Interviewer: What chemical problem does this site pose?

Designer: The target, a DUF4411 domain-containing protein from Peptoniphilus, offers a mostly helical surface where aromatic and aliphatic side chains lie among many acidic ones. A binder has to cover the greasy parts while accommodating the charges. All the structures and binding outcomes here are computed, and none is measured.

Interviewer: The target's sequence is: MEFKFLLDTNIFITAYKHTYPMDVFPSFWDKLITNGGNKIILLDKIYDELLVGDDGLIDWIKENKNNFTNITSSDADIISNYTQIADKIENESKYEDTAKYEYYNVADSWICAAALAKKYIIVTNEIGSNTKKRIKIPDVCEAFGIEYITPIDFIRRIGMKL

The starting binder is: MSRRSARRALRIVRKLQRLQKRSREEATPYFEEADADPEIDEDIKKQIREVSDAYVMAYVALLRIKNRLERML

This is the structural model for those sequences.
Amino acid sequence: MEFKFLLDTNIFITAYKHTYPMDVFPSFWDKLITNGGNKIILLDKIYDELLVGDDGLIDWIKENKNNFTNITSSDADIISNYTQIADKIENESKYEDTAKYEYYNVADSWICAAALAKKYIIVTNEIGSNTKKRIKIPDVCEAFGIEYITPIDFIRRIGMKL
Amino acid sequence: MSRRSARRALRIVRKLQRLQKRSREEATPYFEEADADPEIDEDIKKQIREVSDAYVMAYVALLRIKNRLERML
């Protein structure tokens, strides 16, 4: 079975602002389309977060949205897995209420739910935390057996050569 | 708040949880149908998805209230 990759919002933002600015590394953005394409999952919640960012990235994602596999969060399996993750988080005594509120208010909660439901591989730079103040993507991934990889591992897996 | 009041509130919350779950589960096929229909405008689809989100957030809110009340007992 072909693997599908769910890039978290910050992968796009960090690439745009710091790692692969489009004026210096246009090949990165071109190869996301040519090597990635339909292997890359664009979740509606990620798309919505990107639309409130920088104009250049907004323009790029709008122009290229249809090259990706687009998934919406109003899917029965995604919602079912969202509630399972929420049950575990709400019963977890170590997290502060503010950490939980923040988690539910960003795309991360939907990213984890979608990946659990559909067996997507999450692409993230996040490192798990031992803090009660933040719930990070790797923390949820470790709890539920969701595969997550770094951007460089993703680049290697889809054969991007910049 | 007394333990008796917390028990009454918990009974109410559990009834709301059952209704929320039933309503959410009955609505989900329609959210999926709207999302899959190529003749529905994208801005309307987005608004329908926001209603779907509200169902999920109501589940989370009820779960948080339930846990708070259980800690009082």

How do they meet?

Designer: The binder's second helix runs along the site, and its first helix lies against the stretch from target Thr72 to Ala76. Each round edits the best design so far and is compared with it.

Interviewer: Does Arg64 to Lys, on the second helix, make a better binder?

Designer: No, it is predicted to be about the same. Arginine forms salt bridges with target Glu90 and Asp97. The shorter lysine keeps Glu90, loses Asp97 and leans on Tyr104, so the Asp97 pairing looks dispensable. Arg64 stays.

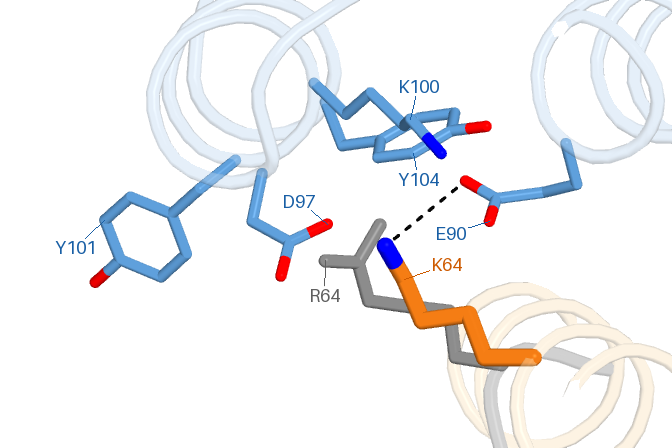
Binder Arg64 to Lys near target Glu90, Asp97 and Tyr104, with the old side chain gray, the new one orange and target residues blue. Only one of the repeated predictions is pictured each time, with dashes for its possible hydrogen bonds; the text follows the consensus of the predictions, so the two can differ.

Interviewer: How would you rate Val56 to Ala, on the same helix?

Designer: A far worse binder, by prediction. Valine nestles among target Ile79, Tyr82 and Trp110. Alanine still touches the aromatics but no longer reaches Ile79, probably leaving this hydrophobic pocket underfilled. Val56 stays.

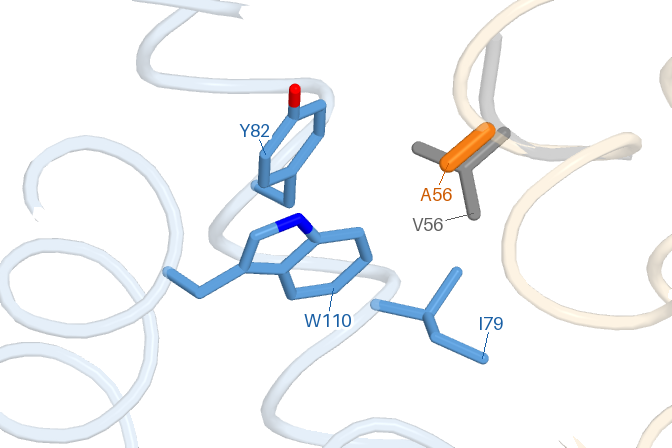
Binder Val56 to Ala beside target Ile79, Tyr82 and Trp110.

Interviewer: Which way does affinity move with Val60 to Ile plus Leu73 to Ile?

Designer: Predicted affinity stays roughly put. Ile60 keeps valine's contact with target Tyr104 and adds Ala86, while binder position 73, in a loop, has no lasting contact either way. The extra packing brings no evident gain, and neither edit is kept.

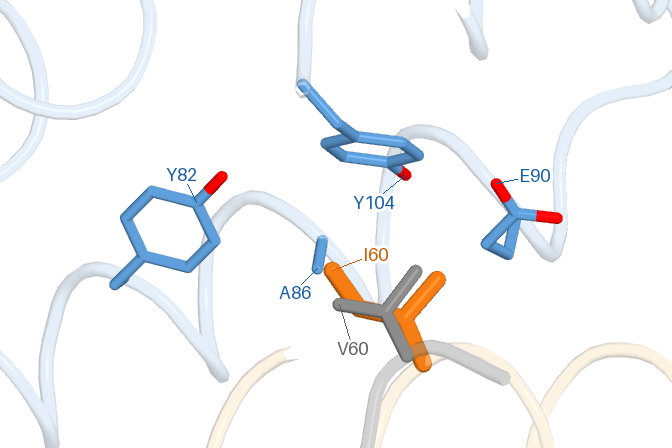
Binder Val60 to Ile with target Tyr82, Ala86 and Tyr104.

Interviewer: What's the verdict on Lys46 to Arg with Tyr59 to Gln, both on the second helix?

Designer: Unfavorable, with far weaker predicted binding. Arg46 turns a glancing contact with target Asp48 into a salt bridge. Gln59 rests on target Thr83, as tyrosine does, but loses the hydrogen bond to Asp87. Binder Thr28 also slips off target Ala76. I suspect the missing tyrosine, though this pair cannot separate the edits. Both are dropped.

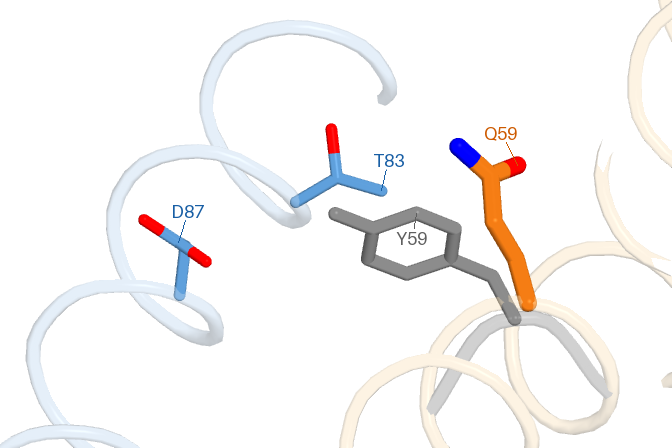
Binder Tyr59 to Gln with target Thr83 and Asp87.

Interviewer: Can Arg64 to Ile out-bind the best design so far?

Designer: No, the prediction is about a tie. Isoleucine lies against target Glu90 but gives up the salt bridges to it and Asp97. Exposed ion pairs often contribute little because water competes for them, which may explain this tolerance. Arg64 remains.

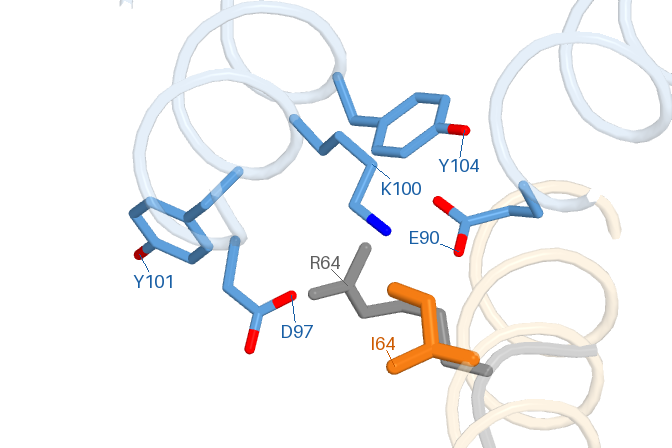
Binder Arg64 to Ile near target Glu90 and Asp97.

Interviewer: Suppose Thr28 to Ile is introduced on the first helix. What happens?

Designer: Binding is predicted to improve. Threonine rests on target Ala76, and isoleucine keeps that contact while reaching Ile79. Swapping a hydroxyl for a longer hydrocarbon branch plausibly suits these nonpolar neighbors. This becomes the best design so far.

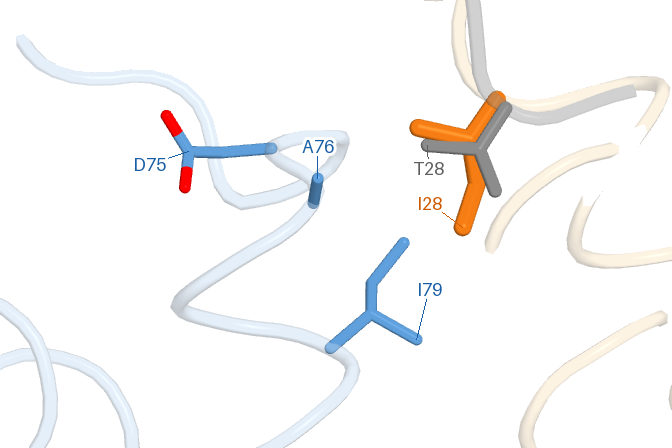
Binder Thr28 to Ile with target Ala76 and Ile79.

Interviewer: Does Arg49 to His with Leu63 to Met, both on the second helix, improve on that?

Designer: No, the pair is predicted to be far worse. Arg49 has a salt bridge to target Asp44 and lies against Thr72, whereas histidine, shorter and mostly neutral, only grazes them. Met63 keeps leucine's contacts with target Asp87 and Glu90 and adds Ala86. The lost bridge is a plausible cause, but neither edit is isolated. Both are discarded.

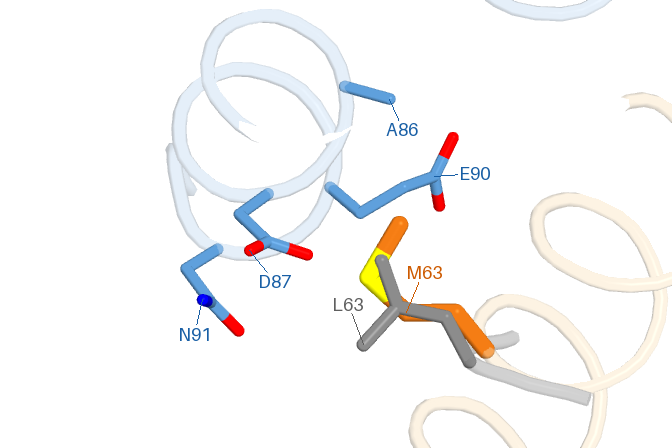
Binder Leu63 to Met with target Ala86, Asp87 and Glu90.

Interviewer: How do you rate Arg49 to His when paired with Arg24 to Ile, on the first helix?

Designer: A worse binder, as modelled. Position 24 only brushes target Ile79 with either side chain. His49 again loses the bridge to target Asp44, and binder Asp35 loses its hydrogen bond to target Thr72. The repeated edit casts suspicion on His49 without proving the case. Both arginines stay.

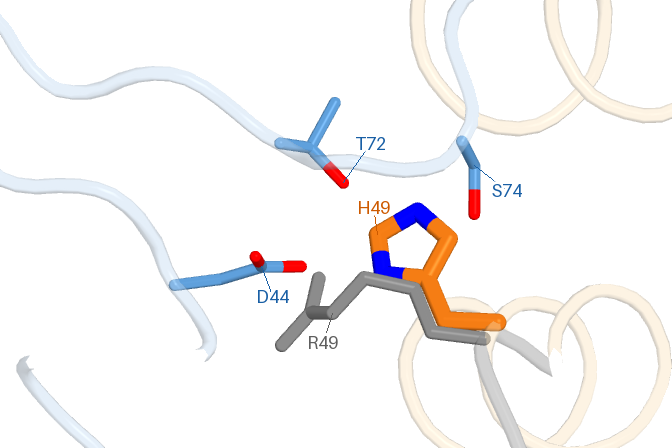
Binder Arg49 to His with target Asp44, Thr72 and Ser74.

Interviewer: Where does affinity go with Val56 to Tyr plus Val60 to Ser?

Designer: Sharply downward in the prediction, and the variant has no reliable bound arrangement from which to read contacts. Tyrosine may overcrowd the pocket formed by target Ile79, Tyr82 and Trp110, while serine removes nonpolar surface facing Tyr104. Both valines are retained.

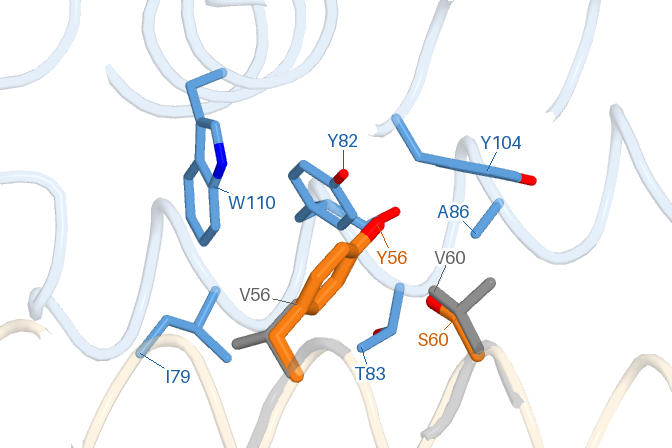
Binder Val56 to Tyr and Val60 to Ser, laid onto the earlier design's pose, near target Ile79, Tyr82, Tyr104 and Trp110.

Interviewer: And the verdict on Met57 to Phe, on the second helix?

Designer: Indifferent, with no real change in predicted binding. Methionine touches target Tyr82, and phenylalanine touches Trp110 instead. One hydrophobic contact seems to substitute for another, and Met57 stays.

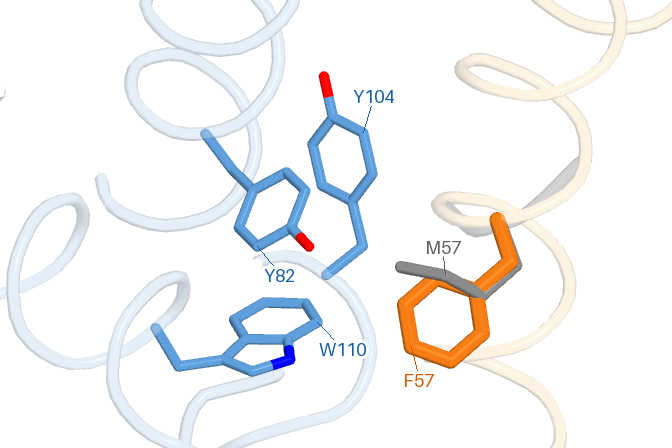
Binder Met57 to Phe among target Tyr82, Tyr104 and Trp110.

Interviewer: Can Val56 to Ile beat the best design so far?

Designer: No, it is predicted to fall short. Isoleucine meets the same target residues as valine, Ile79, Tyr82 and Trp110, so the contacts don't explain the loss. Since alanine also loses, I infer a pocket closely matched to valine's size. Val56 is kept.

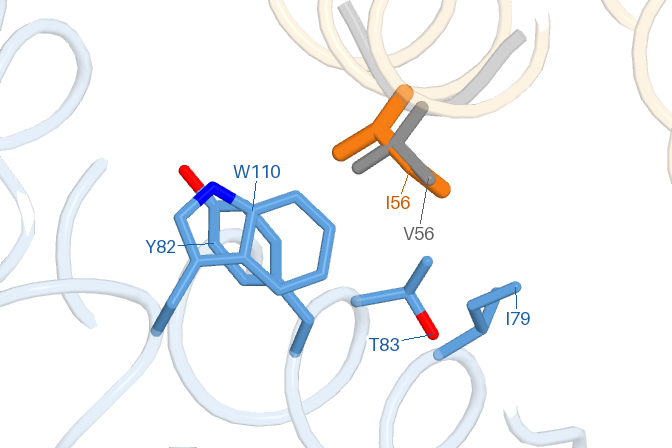
Binder Val56 to Ile against target Ile79, Tyr82 and Trp110.

Interviewer: Suppose the edit is Tyr59 to Asn. What follows?

Designer: Binding is expected to weaken greatly. The short asparagine hardly reaches target Thr83 and loses the hydrogen bond to Asp87, and binder Leu63 comes away from target Glu90. Polarity without tyrosine's reach appears insufficient. Tyr59 stays.

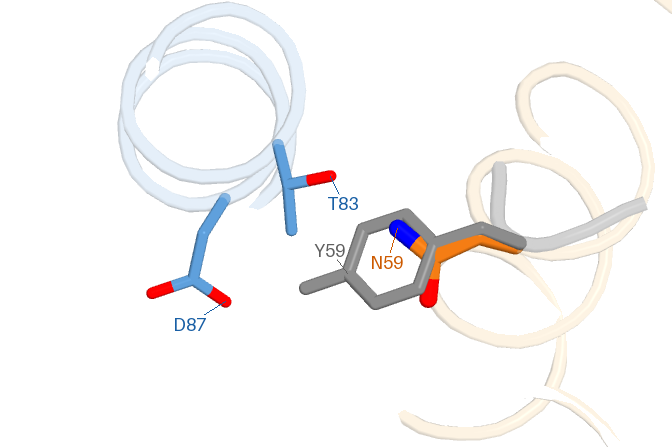
Binder Tyr59 to Asn with target Thr83 and Asp87.

Interviewer: Does Tyr59 to Leu make a better binder?

Designer: No, a far worse one in the prediction. Leucine preserves packing on target Thr83 but cannot hydrogen bond to Asp87, and a new salt bridge from binder Lys66 to Asp87 doesn't compensate. Together with glutamine and asparagine, this suggests the site wants both a ring and a hydroxyl at its tip. Tyr59 remains.

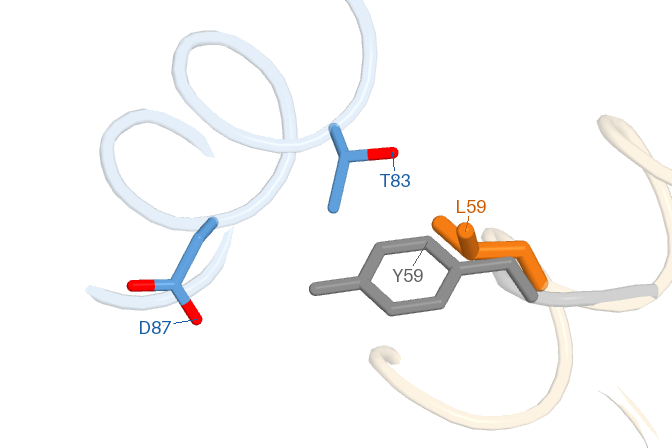
Binder Tyr59 to Leu with target Thr83 and Asp87.

Interviewer: What is your assessment of Ile28 to Phe with Arg49 to Ala?

Designer: A far worse binder, as computed. Phe28 spreads beyond target Ala76 and Ile79 onto Ser74 and Asp75, while binder Glu32 loses its contacts with target Asp75 and Ala76. Ala49 gives up the Asp44 bridge and the Thr72 contact. Crowding by the ring, the lost charge or both could be responsible. Neither edit is kept.

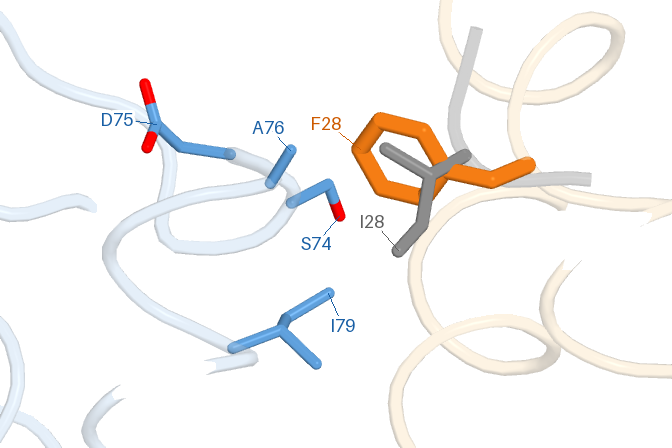
Binder Ile28 to Phe with target Ser74, Asp75, Ala76 and Ile79.

Interviewer: Which direction does affinity take with Leu63 to Ala?

Designer: Downward, the prediction says. Leucine lies against target Asp87 and Glu90, which alanine scarcely touches. Even acidic residues have carbon stems to pack against, and leucine probably exploits them. Leu63 stays.

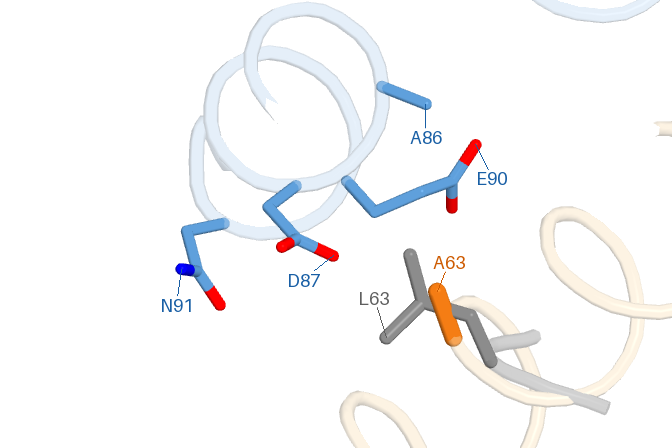
Binder Leu63 to Ala with target Asp87 and Glu90.

Interviewer: What's the verdict on Ile28 to Pro with Asn67 to Asp, late in the second helix?

Designer: Unfavorable, with much weaker binding expected. Proline keeps target Ala76, loses Ile79 and may distort the first helix. Asp67 exchanges asparagine's hydrogen bond to the backbone of target Glu90 for a negative charge near that acid. Either could hurt, and both are dropped.

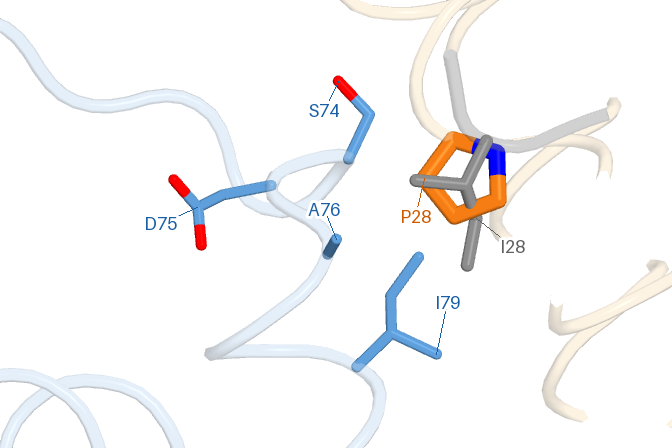
Binder Ile28 to Pro with target Ala76 and Ile79.

Interviewer: Can Glu32 to Tyr, on the first helix, out-bind the best design so far?

Designer: No, it falls short in the prediction. Glutamate sits near the like charge of target Asp75 and hydrogen bonds to the Ala76 backbone. Tyrosine keeps that bond and adds one to Asp75, which sounds attractive. However, binder Asp35 and Arg49 lose their hydrogen bond and packing, respectively, with target Thr72, so the ring may disturb its neighbors. Glu32 stays.

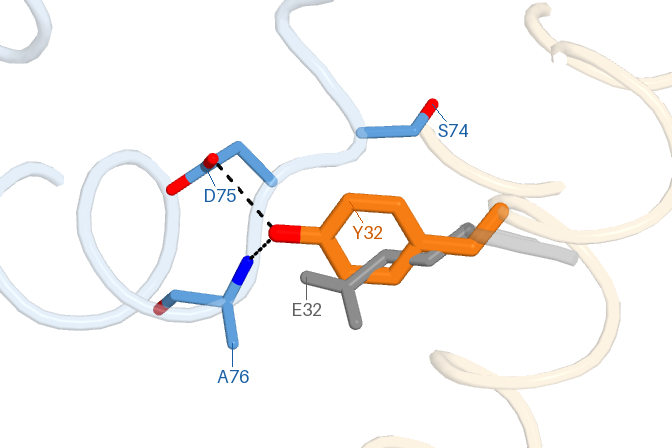
Binder Glu32 to Tyr with target Ser74, Asp75 and Ala76.

Interviewer: Suppose Glu32 to Trp goes in instead. What happens?

Designer: Predicted binding weakens greatly. Tryptophan lies on target Thr72 and Asp75 but lacks the bond to the Ala76 backbone, and binder Asp35 and Arg49 lose the same Thr72 contacts. Bulk here seems to cost more than removing the repulsion gains. The edit is not kept.

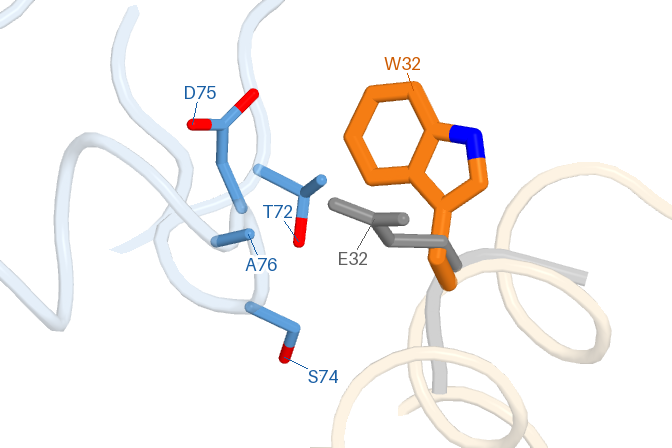
Binder Glu32 to Trp with target Thr72, Asp75 and Ala76.

Interviewer: Does Glu32 to Gln, with Ser52 to Arg on the second helix, make a better binder?

Designer: Yes, it is predicted to. Neutral Gln32 removes the repulsion with target Asp75 and shifts to hydrogen bond with the Ser74 backbone. Where Ser52 only skims the target, arginine forms a salt bridge with Asp44, hydrogen bonds to Ser74 and lies along Ser73 and Ile79, despite the nearby positive Lys45. Binder Arg49 also gains a bridge to target Asp48, though it and Asp35 lose packing on Thr72. Better charge matching is a reasonable inference, but neither edit can claim it alone. Both are carried forward.

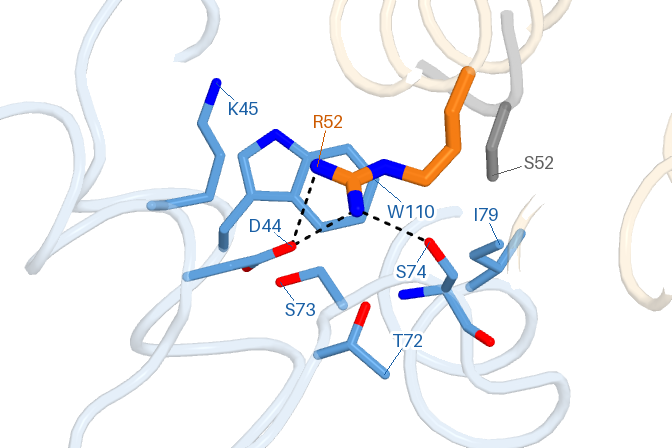
Binder Ser52 to Arg with target Asp44, Lys45, Ser73, Ser74 and Ile79.

Interviewer: Which design is best overall?

Designer: That one, combining Thr28 to Ile, Glu32 to Gln and Ser52 to Arg. It is predicted to bind far better than the start, with a confidently modelled interface.

Its sequence is: MSRRSARRALRIVRKLQRLQKRSREEAIPYFQEADADPEIDEDIKKQIREVRDAYVMAYVALLRIKNRLERML

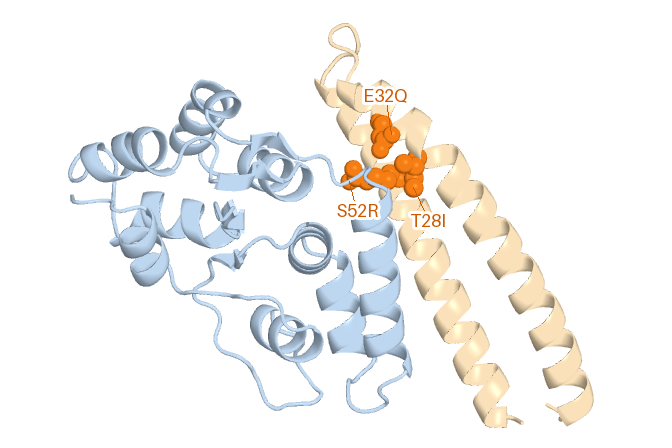
The whole final complex, with the target pale blue, the binder pale orange and side chains that differ from the start as orange spheres.

Interviewer: So what does this target want from a binder?

Designer: The predictions favor closely fitted hydrophobic side chains: Val56 against target Tyr82 and Trp110, Ile28 over Ala76 and Ile79, and Leu63 along Asp87 and Glu90. They strongly favor Tyr59, which spans target Thr83 and Asp87.

Around those, they favor Arg49 and Arg52 facing target Asp44, and neutral Gln32 beside Ser74, although that evidence comes from paired edits. Binder Asp53 pairs with target Lys45 and Asn67 bonds to the Glu90 backbone, but neither is tested alone. Positions 57 and 60 appear to accept a similar hydrophobic residue, and position 64 can do without its charge.

They disfavor shrinking or enlarging Val56, replacing Tyr59, trimming Leu63 and placing large aromatics at 32. Proline at 28 and an acid at 67 are suspect too. Added contacts seem to help only when the neighboring fit survives.